Interviewer: What surface does this antibody Fv cover on its target, a Micromonospora polyketide cyclase/dehydrase/lipid transport protein?

The target: MEVRGRWWNGSWGRMARRDIWLLSDGRLWKVRGRHGGDGGLQVSYDFTDEGSARKMVDRMMKTSAGTWRDLTEAVQQEANRRRAH

The starting Fv: VH: EVQLLESGGGLVQPGGSLRLSCAASGFDIKYSIVSWVRQAPGKGLEWVSSIVGKGGITYYADSVKGRFTISRDNSKNTLYLQMNSLRAEDTAVYYCARMPVNEEEIEMAFSVWGQGTTVTVSS VL: QAVLTQPASLSASPGASASLTCTLRSGLNVGRYDIYWYQQKPGSPPQYLLRYFSDSDKQQGSGVPSRFSGSKDASANAGILLISGLQSEDEADYYCMIVGDDDFVFGGGTKLTVL

The two are predicted to dock like this:
Amino acid sequence: MEVRGRWWNGSWGRMARRDIWLLSDGRLWKVRGRHGGDGGLQVSYDFTDEGSARKMVDRMMKTSAGTWRDLTEAVQQEANRRRAH
Amino acid sequence: EVQLLESGGGLVQPGGSLRLSCAASGFDIKYSIVSWVRQAPGKGLEWVSSIVGKGGITYYADSVKGRFTISRDNSKNTLYLQMNSLRAEDTAVYYCARMPVNEEEIEMAFSVWGQGTTVTVSS
Amino acid sequence: QAVLTQPASLSASPGASASLTCTLRSGLNVGRYDIYWYQQKPGSPPQYLLRYFSDSDKQQGSGVPSRFSGSKDASANAGILLISGLQSEDEADYYCMIVGDDDFVFGGGTKLTVL
Repeated sequence: MEVRGRWWNGSWGRMARRDIWLLSDGRLWKVRGRHGGDGGLQVSYDFTDEGSARKMVDRMMKTSAGTWRDLTEAVQQEANRRRAH
Repeated sequence: EVQLLESGGGLVQPGGSLRLSCAASGFDIKYSIVSWVRQAPGKGLEWVSSIVGKGGITYYADSVKGRFTISRDNSKNTLYLQMNSLRAEDTAVYYCARMPVNEEEIEMAFSVWGQGTTVTVSS
Repeated sequence: QAVLTQPASLSASPGASASLTCTLRSGLNVGRYDIYWYQQKPGSPPQYLLRYFSDSDKQQGSGVPSRFSGSKDASANAGILLISGLQSEDEADYYCMIVGDDDFVFGGGTKLTVL
């Protein structure tokens, strides 16, 4: 599945850090949330359409503290750079 | 290859100002987390400031808040640190450093460093 | 009270092991922090070595030999960098770092001498 969205709430440390992914293979859409950093508690939701998945992302951001940063283009650029090697 | 190159260091009197630059290549700073970390002569490392992502959200160490401003020029792929009201304790080598962002993780490691630029604050 | 305390210096023989400690201030719990480690040789910028949170949640820096490893001593409230099979090129300054909610805090560093 490809990354179609990537967000982070701007907190660095494990206790307050929150991350959200939007993933898709063109048919299935998945929203993944992580509480804490690498290895933290994860939740996952599956959808059959992009609109419903993006509404879930919106809901997750609104129910969480912090100022959410959109890192989608950063992740995509880094993936393209690594592939060129 | 991912590279960072600092410039703009020099000798300045207390109360003076200086602007450091960090030229980035091999990645787009607009989509990155980039930071300044300094090291006083014979001393340890001290994080100074970071700027994050497309929105350009900034973070500062308490020791520099109100005196230093991190910024960037995305068209030049260059990070800046404007240093005002300089003090003797600001004397250090200033490094520019990058934290990677990938599909799985924002790694909070300073994994790419420049060679540093030296700032001396002295009468 | 410094947030992170490292011994100023440590000596060890080639082929031996060195155990470098990074002690968190009272009121902080090492079990709740990622401990990052950096190596710095004279005249050079620091280089990222590794991160340790737990045995199942750790990261080796790119190109860093496996003889470098991280751990924690909960009773001492400390992160530990273990360097086994010491080589002369391991002589360097070593810094630990933790990540707060909106800042990064380094230890004072340990100068490792390989004699």

Designer: It covers a loop bearing Trp12 and Arg14, neighbouring strands, and a helix carrying Glu73 and Gln77. No experiment stands behind these structures or binding outcomes; all are predictions. Numbering is sequential along each chain. Binder residues are marked VH or VL, and the rest are the target's.

Interviewer: The first candidate changes VH isoleucine 57 to tyrosine, in CDR-H2, where it rests against Arg69. Does it bind more tightly than the start?

Designer: No, predicted binding is essentially unchanged. Tyrosine also lies against Arg69, so either side chain seems to serve. The start remains the running best.

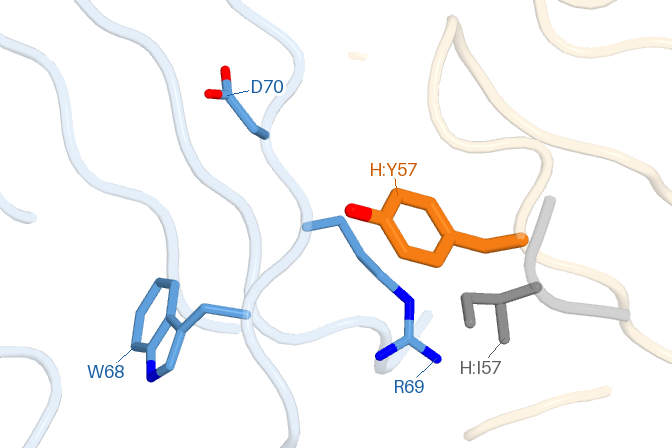
VH isoleucine 57 to tyrosine beside Trp68, Arg69 and Asp70, with the old side chain gray, the new orange and target residues blue. Dashes in these pictures mark polar contacts in a single prediction; the text follows the consensus of the predictions, so the two can differ.

Interviewer: Does VL valine 99 to methionine, at a CDR-L3 contact with Trp12, outperform the running best?

Designer: No, they are predicted to perform alike. Methionine keeps that contact and VH Met108 reaches Trp8, but the longer side chain brings no evident benefit.

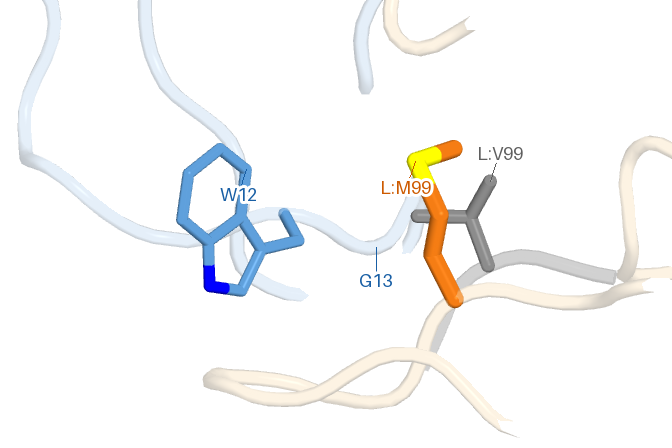
VL valine 99 to methionine, with Trp12 and Gly13.

Interviewer: Take VH aspartate 28 to glutamine with VL aspartate 34 to glutamate. The first aspartate touches Gln77; the second forms a salt bridge with Arg14. Does the pair hurt?

Designer: Yes, predicted binding suffers. The complex cannot be modelled reliably, so contacts offer no explanation and neither edit can be singled out.

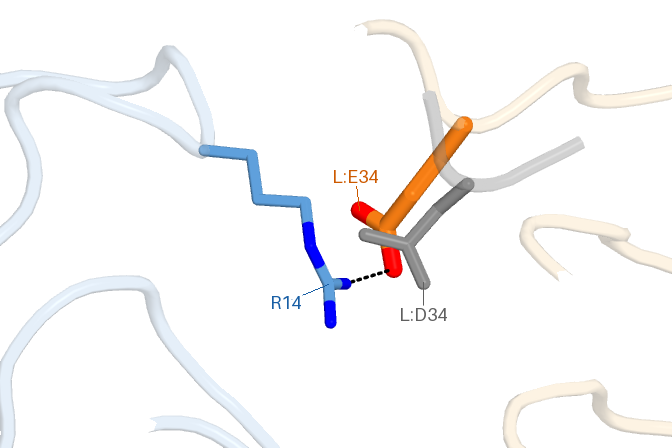
VL aspartate 34 to glutamate, with Arg14.

Interviewer: What about VH tyrosine 59 to lysine with VL phenylalanine 53 to asparagine? The tyrosine touches Trp12 and hydrogen-bonds to Arg69 and the Gly10 backbone, while the phenylalanine lies against Arg14. Is binding tighter?

Designer: No, it is predicted to be weaker, with no dependable structure to inspect. Losing the aromatic contacts is a plausible cause, though either edit could be responsible.

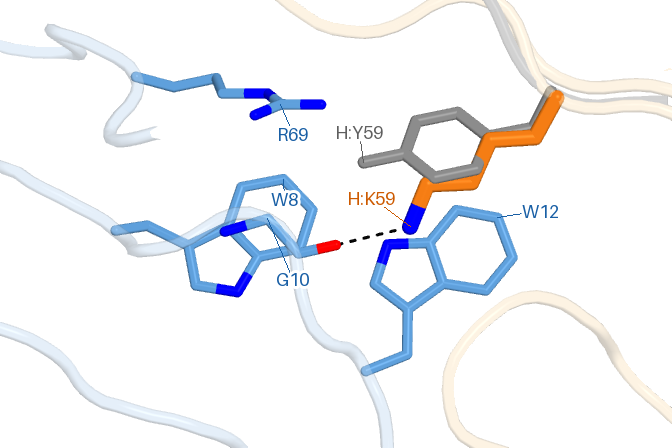
VH tyrosine 59 to lysine, with Trp8, Gly10, Trp12 and Arg69.

Interviewer: VL arginine 32 to aspartate reverses a CDR-L1 charge that only grazes Arg14 and Met15. Does it outperform the running best?

Designer: No, computed binding is similar. Aspartate still only skims Arg14, probably too peripheral for its charge to matter.

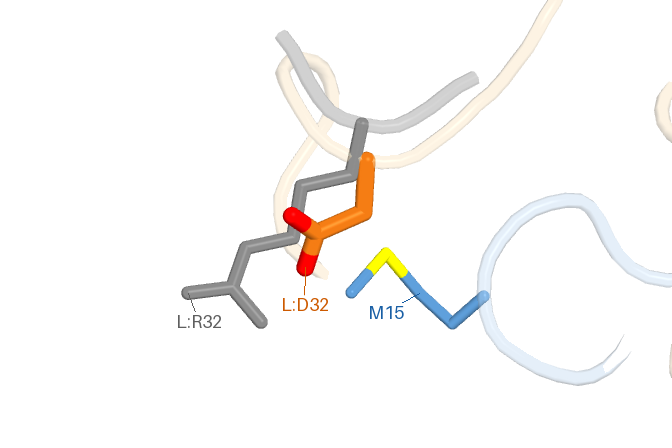
VL arginine 32 to aspartate, with Met15.

Interviewer: VH glutamate 104 to methionine replaces a CDR-H3 residue with a salt bridge to the target's Arg32 and a backbone hydrogen bond to Arg34. Before I order it, does it hurt?

Designer: No, the prediction is essentially neutral. Both bonds go, and methionine merely brushes that patch. Those bonds may be worth little, as often happens where water competes.

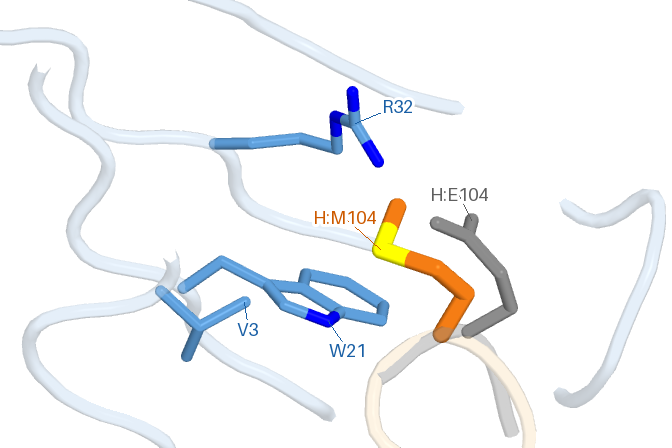
VH glutamate 104 to methionine, with the target's Val3, Trp21 and Arg32.

Interviewer: Does VL aspartate 101 to asparagine, where CDR-L3 hydrogen-bonds to Trp12, tighten binding?

Designer: No, modelled binding hardly moves. That bond joins the two backbones and survives, so it apparently needs no charge. VH Glu104 loses its salt bridge without evident cost. The start is still the running best.

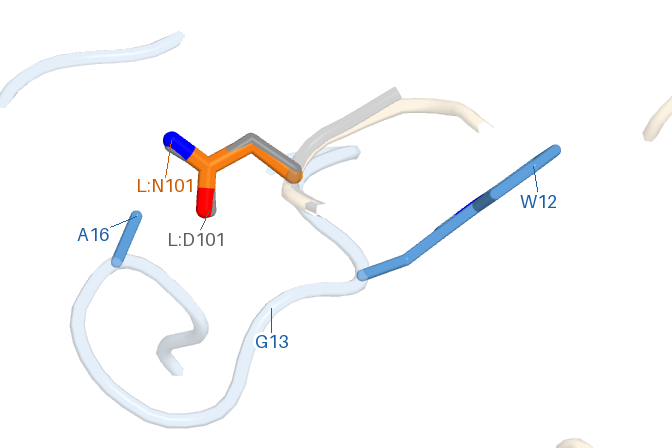
VL aspartate 101 to asparagine, with Trp12, Gly13 and Ala16.

Interviewer: Next is VH asparagine 102 to threonine with VL valine 99 to alanine. The asparagine grazes Arg6, Val75 and Arg82, and the valine touches Trp12. Does this candidate outperform the running best?

Designer: Yes, by a large predicted margin, and both edits carry forward. Threonine makes only glancing contact, and alanine still meets Trp12. Elsewhere, VH Ser32 gains a hydrogen bond to Gln77 and CDR-H2 adds contacts with Arg69 and Asp70, while VH Glu105 loses its bridge to Arg17. The Fv may seat differently, but neither edit can take the credit alone.

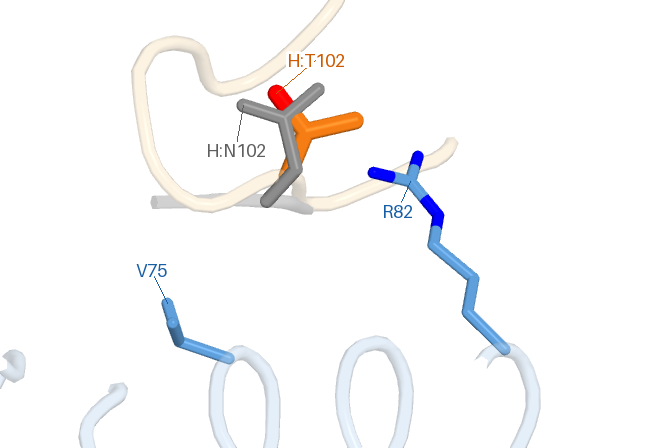
VH asparagine 102 to threonine, with Val75 and Arg82.

Interviewer: Consider VH tyrosine 31 to histidine with VL aspartate 101 to lysine. The tyrosine, in CDR-H1, leans on Glu73; the aspartate has that backbone bond to Trp12. Do they hurt?

Designer: Yes, binding is expected to suffer. Histidine hydrogen-bonds to Glu73 and lysine keeps the backbone bond, but VH Lys54 loses a salt bridge to Asp70 and VH Met99 leaves Trp12. Those losses may outweigh the gains, though the edits' effects cannot be separated.

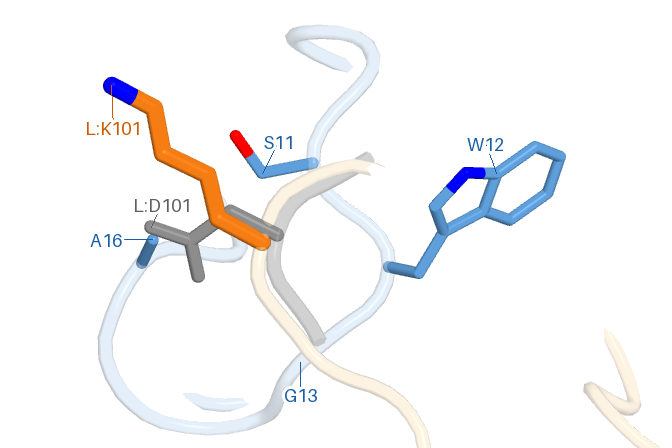
VL aspartate 101 to lysine, with Ser11, Trp12, Gly13 and Ala16.

Interviewer: VH glutamate 103 to tyrosine alters a CDR-H3 residue lying against Val3 and Val75, its backbone bonded to Trp21. Is binding tighter?

Designer: No, it is predicted to weaken. Tyrosine keeps those contacts and adds Leu23, but VH Ser32 loses its bond to Gln77 and VH Lys54 parts from Asp70. Accommodating the ring may disturb the fit elsewhere.

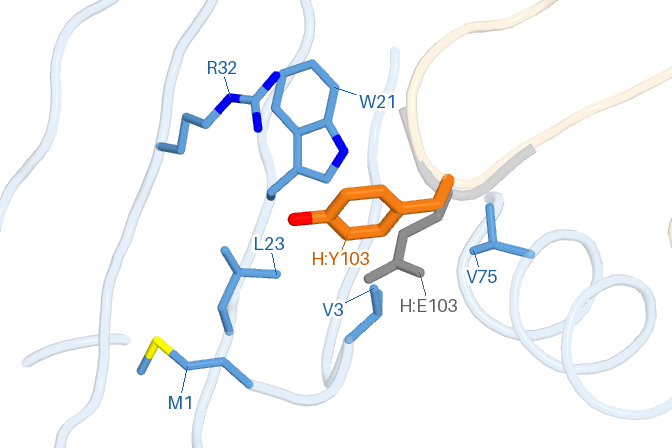
VH glutamate 103 to tyrosine, with Val3, Trp21, Leu23 and Val75.

Interviewer: Does VH isoleucine 106 to glutamate, where CDR-H3 nestles against Trp8 and Leu71, outperform the running best?

Designer: No, it underperforms badly in the prediction. Glutamate loses both contacts and only brushes Asp38, and contacts from CDR-H1 and CDR-H2 also go. This hydrophobic patch probably cannot compensate a carboxylate for shedding its water.

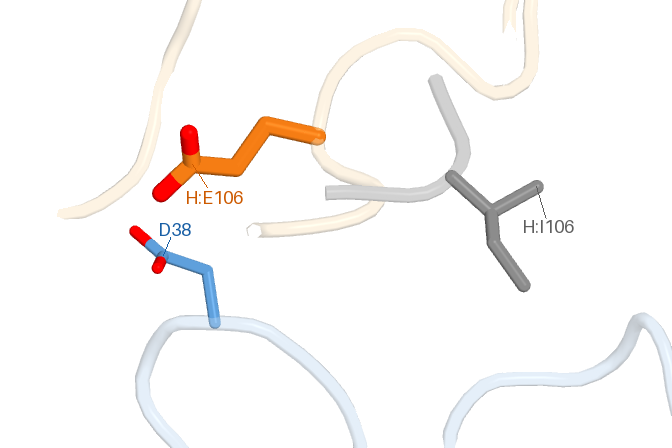
VH isoleucine 106 to glutamate, with Asp38 and the old binder overlaid on the new pose.

Interviewer: Would VH methionine 99 to isoleucine, at a CDR-H3 contact with Trp12, hurt binding?

Designer: No, it is predicted to help, and this becomes the running best. Isoleucine holds Trp12 and VH Ser50 now touches it too, although VH Glu104 loses its backbone bond to Arg34. A stiffer, branched side chain may shape the tryptophan's pocket better.

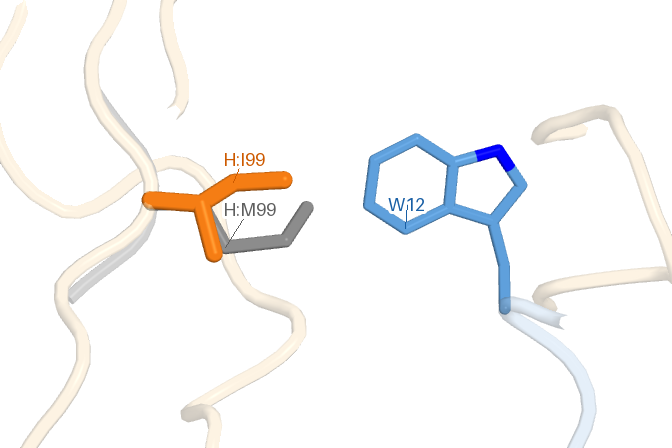
VH methionine 99 to isoleucine, with Trp12.

Interviewer: VL aspartate 57 to serine replaces a CDR-L2 residue salt-bridged to Arg14. Does that candidate bind more tightly?

Designer: Yes, modelled binding is tighter, and the edit is kept. Serine hydrogen-bonds to Arg14 and to Asp38, including its backbone, while VL Arg51 gains a salt bridge to Asp38. With opposite target charges side by side, a neutral hydroxyl probably suits both, whereas aspartate would repel one.

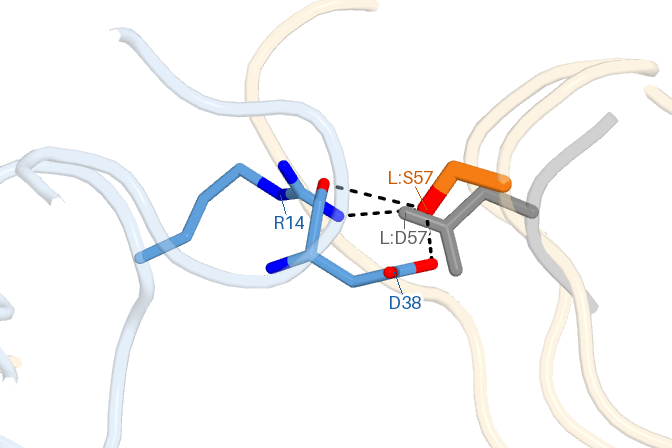
VL aspartate 57 to serine, with Arg14 and Asp38.

Interviewer: Does VH phenylalanine 27 to leucine, at a CDR-H1 position that scarcely reaches Gln77, outperform the running best?

Designer: No, their computed performance is alike, so phenylalanine stays. Leucine is equally marginal to the interface, which probably explains the tie.

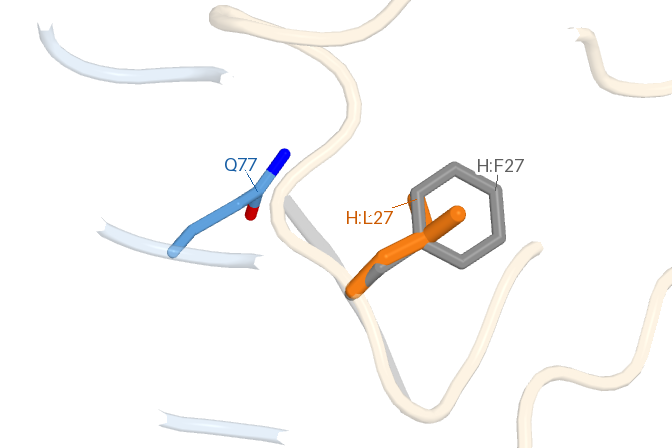
VH phenylalanine 27 to leucine, with Gln77.

Interviewer: Before I order VH methionine 108 to isoleucine, where CDR-H3 touches Trp8 and Trp12, does it hurt?

Designer: No, it is predicted to be neutral, and methionine stays. Isoleucine keeps Trp12 but loses Trp8, while VH Ile57 picks up Thr67. The lost contact may be minor or offset.

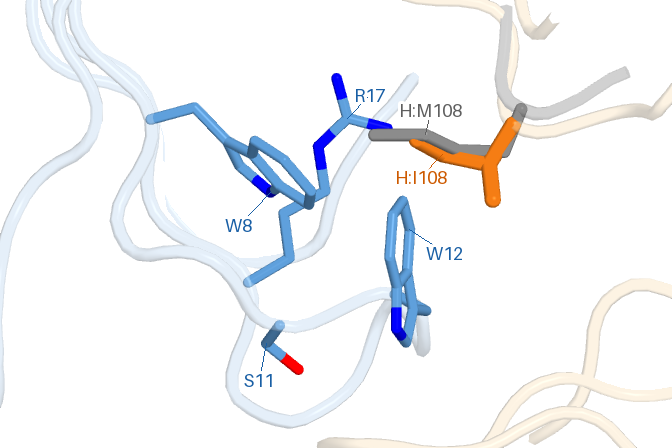
VH methionine 108 to isoleucine, with Trp8, Ser11, Trp12 and Arg17.

Interviewer: Which design ranks highest overall?

Designer: The one carrying VH Ile99, VH Thr102, VL Ser57 and VL Ala99. It is predicted to bind far better than the start, with a confidently modelled interface.

Its sequence: VH: EVQLLESGGGLVQPGGSLRLSCAASGFDIKYSIVSWVRQAPGKGLEWVSSIVGKGGITYYADSVKGRFTISRDNSKNTLYLQMNSLRAEDTAVYYCARIPVTEEEIEMAFSVWGQGTTVTVSS VL: QAVLTQPASLSASPGASASLTCTLRSGLNVGRYDIYWYQQKPGSPPQYLLRYFSDSSKQQGSGVPSRFSGSKDASANAGILLISGLQSEDEADYYCMIAGDDDFVFGGGTKLTVL

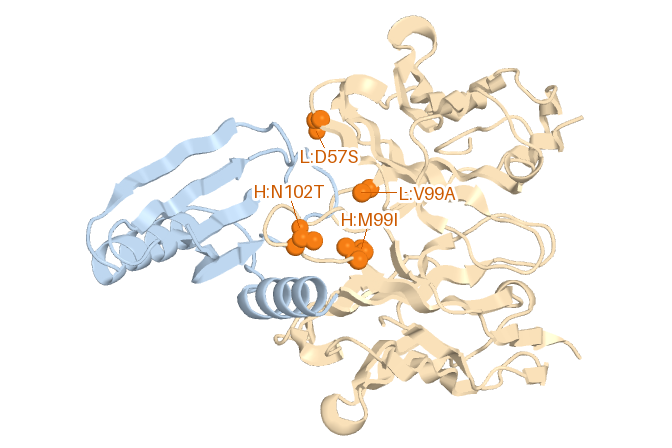
The final complex, target pale blue and binder pale orange, with side chains that differ from the start as orange spheres.

Interviewer: So what does this target want from a binder?

Designer: The predictions favor a largely hydrophobic pocket around Trp12, lined by VH Ile33, VH Val52, VH Tyr59, VH Ile99 and VL Phe104, and a nonpolar side chain at VH 106 against Trp8 and Leu71. They favor VH Thr102 and VL Ala99 as a pair. Around Arg14, the preferred design offers an acid at VL 34, an aromatic ring at VL 53 and a small, neutral hydrogen-bonding residue at VL 57 that also suits Asp38.

They argue against an acid at VH 106 or a bulky ring at VH 103. They also suggest preserving the links from VH Lys54 to Asp70 and from VH Ser32 to Gln77, since candidates predicted to be weaker repeatedly disturb them.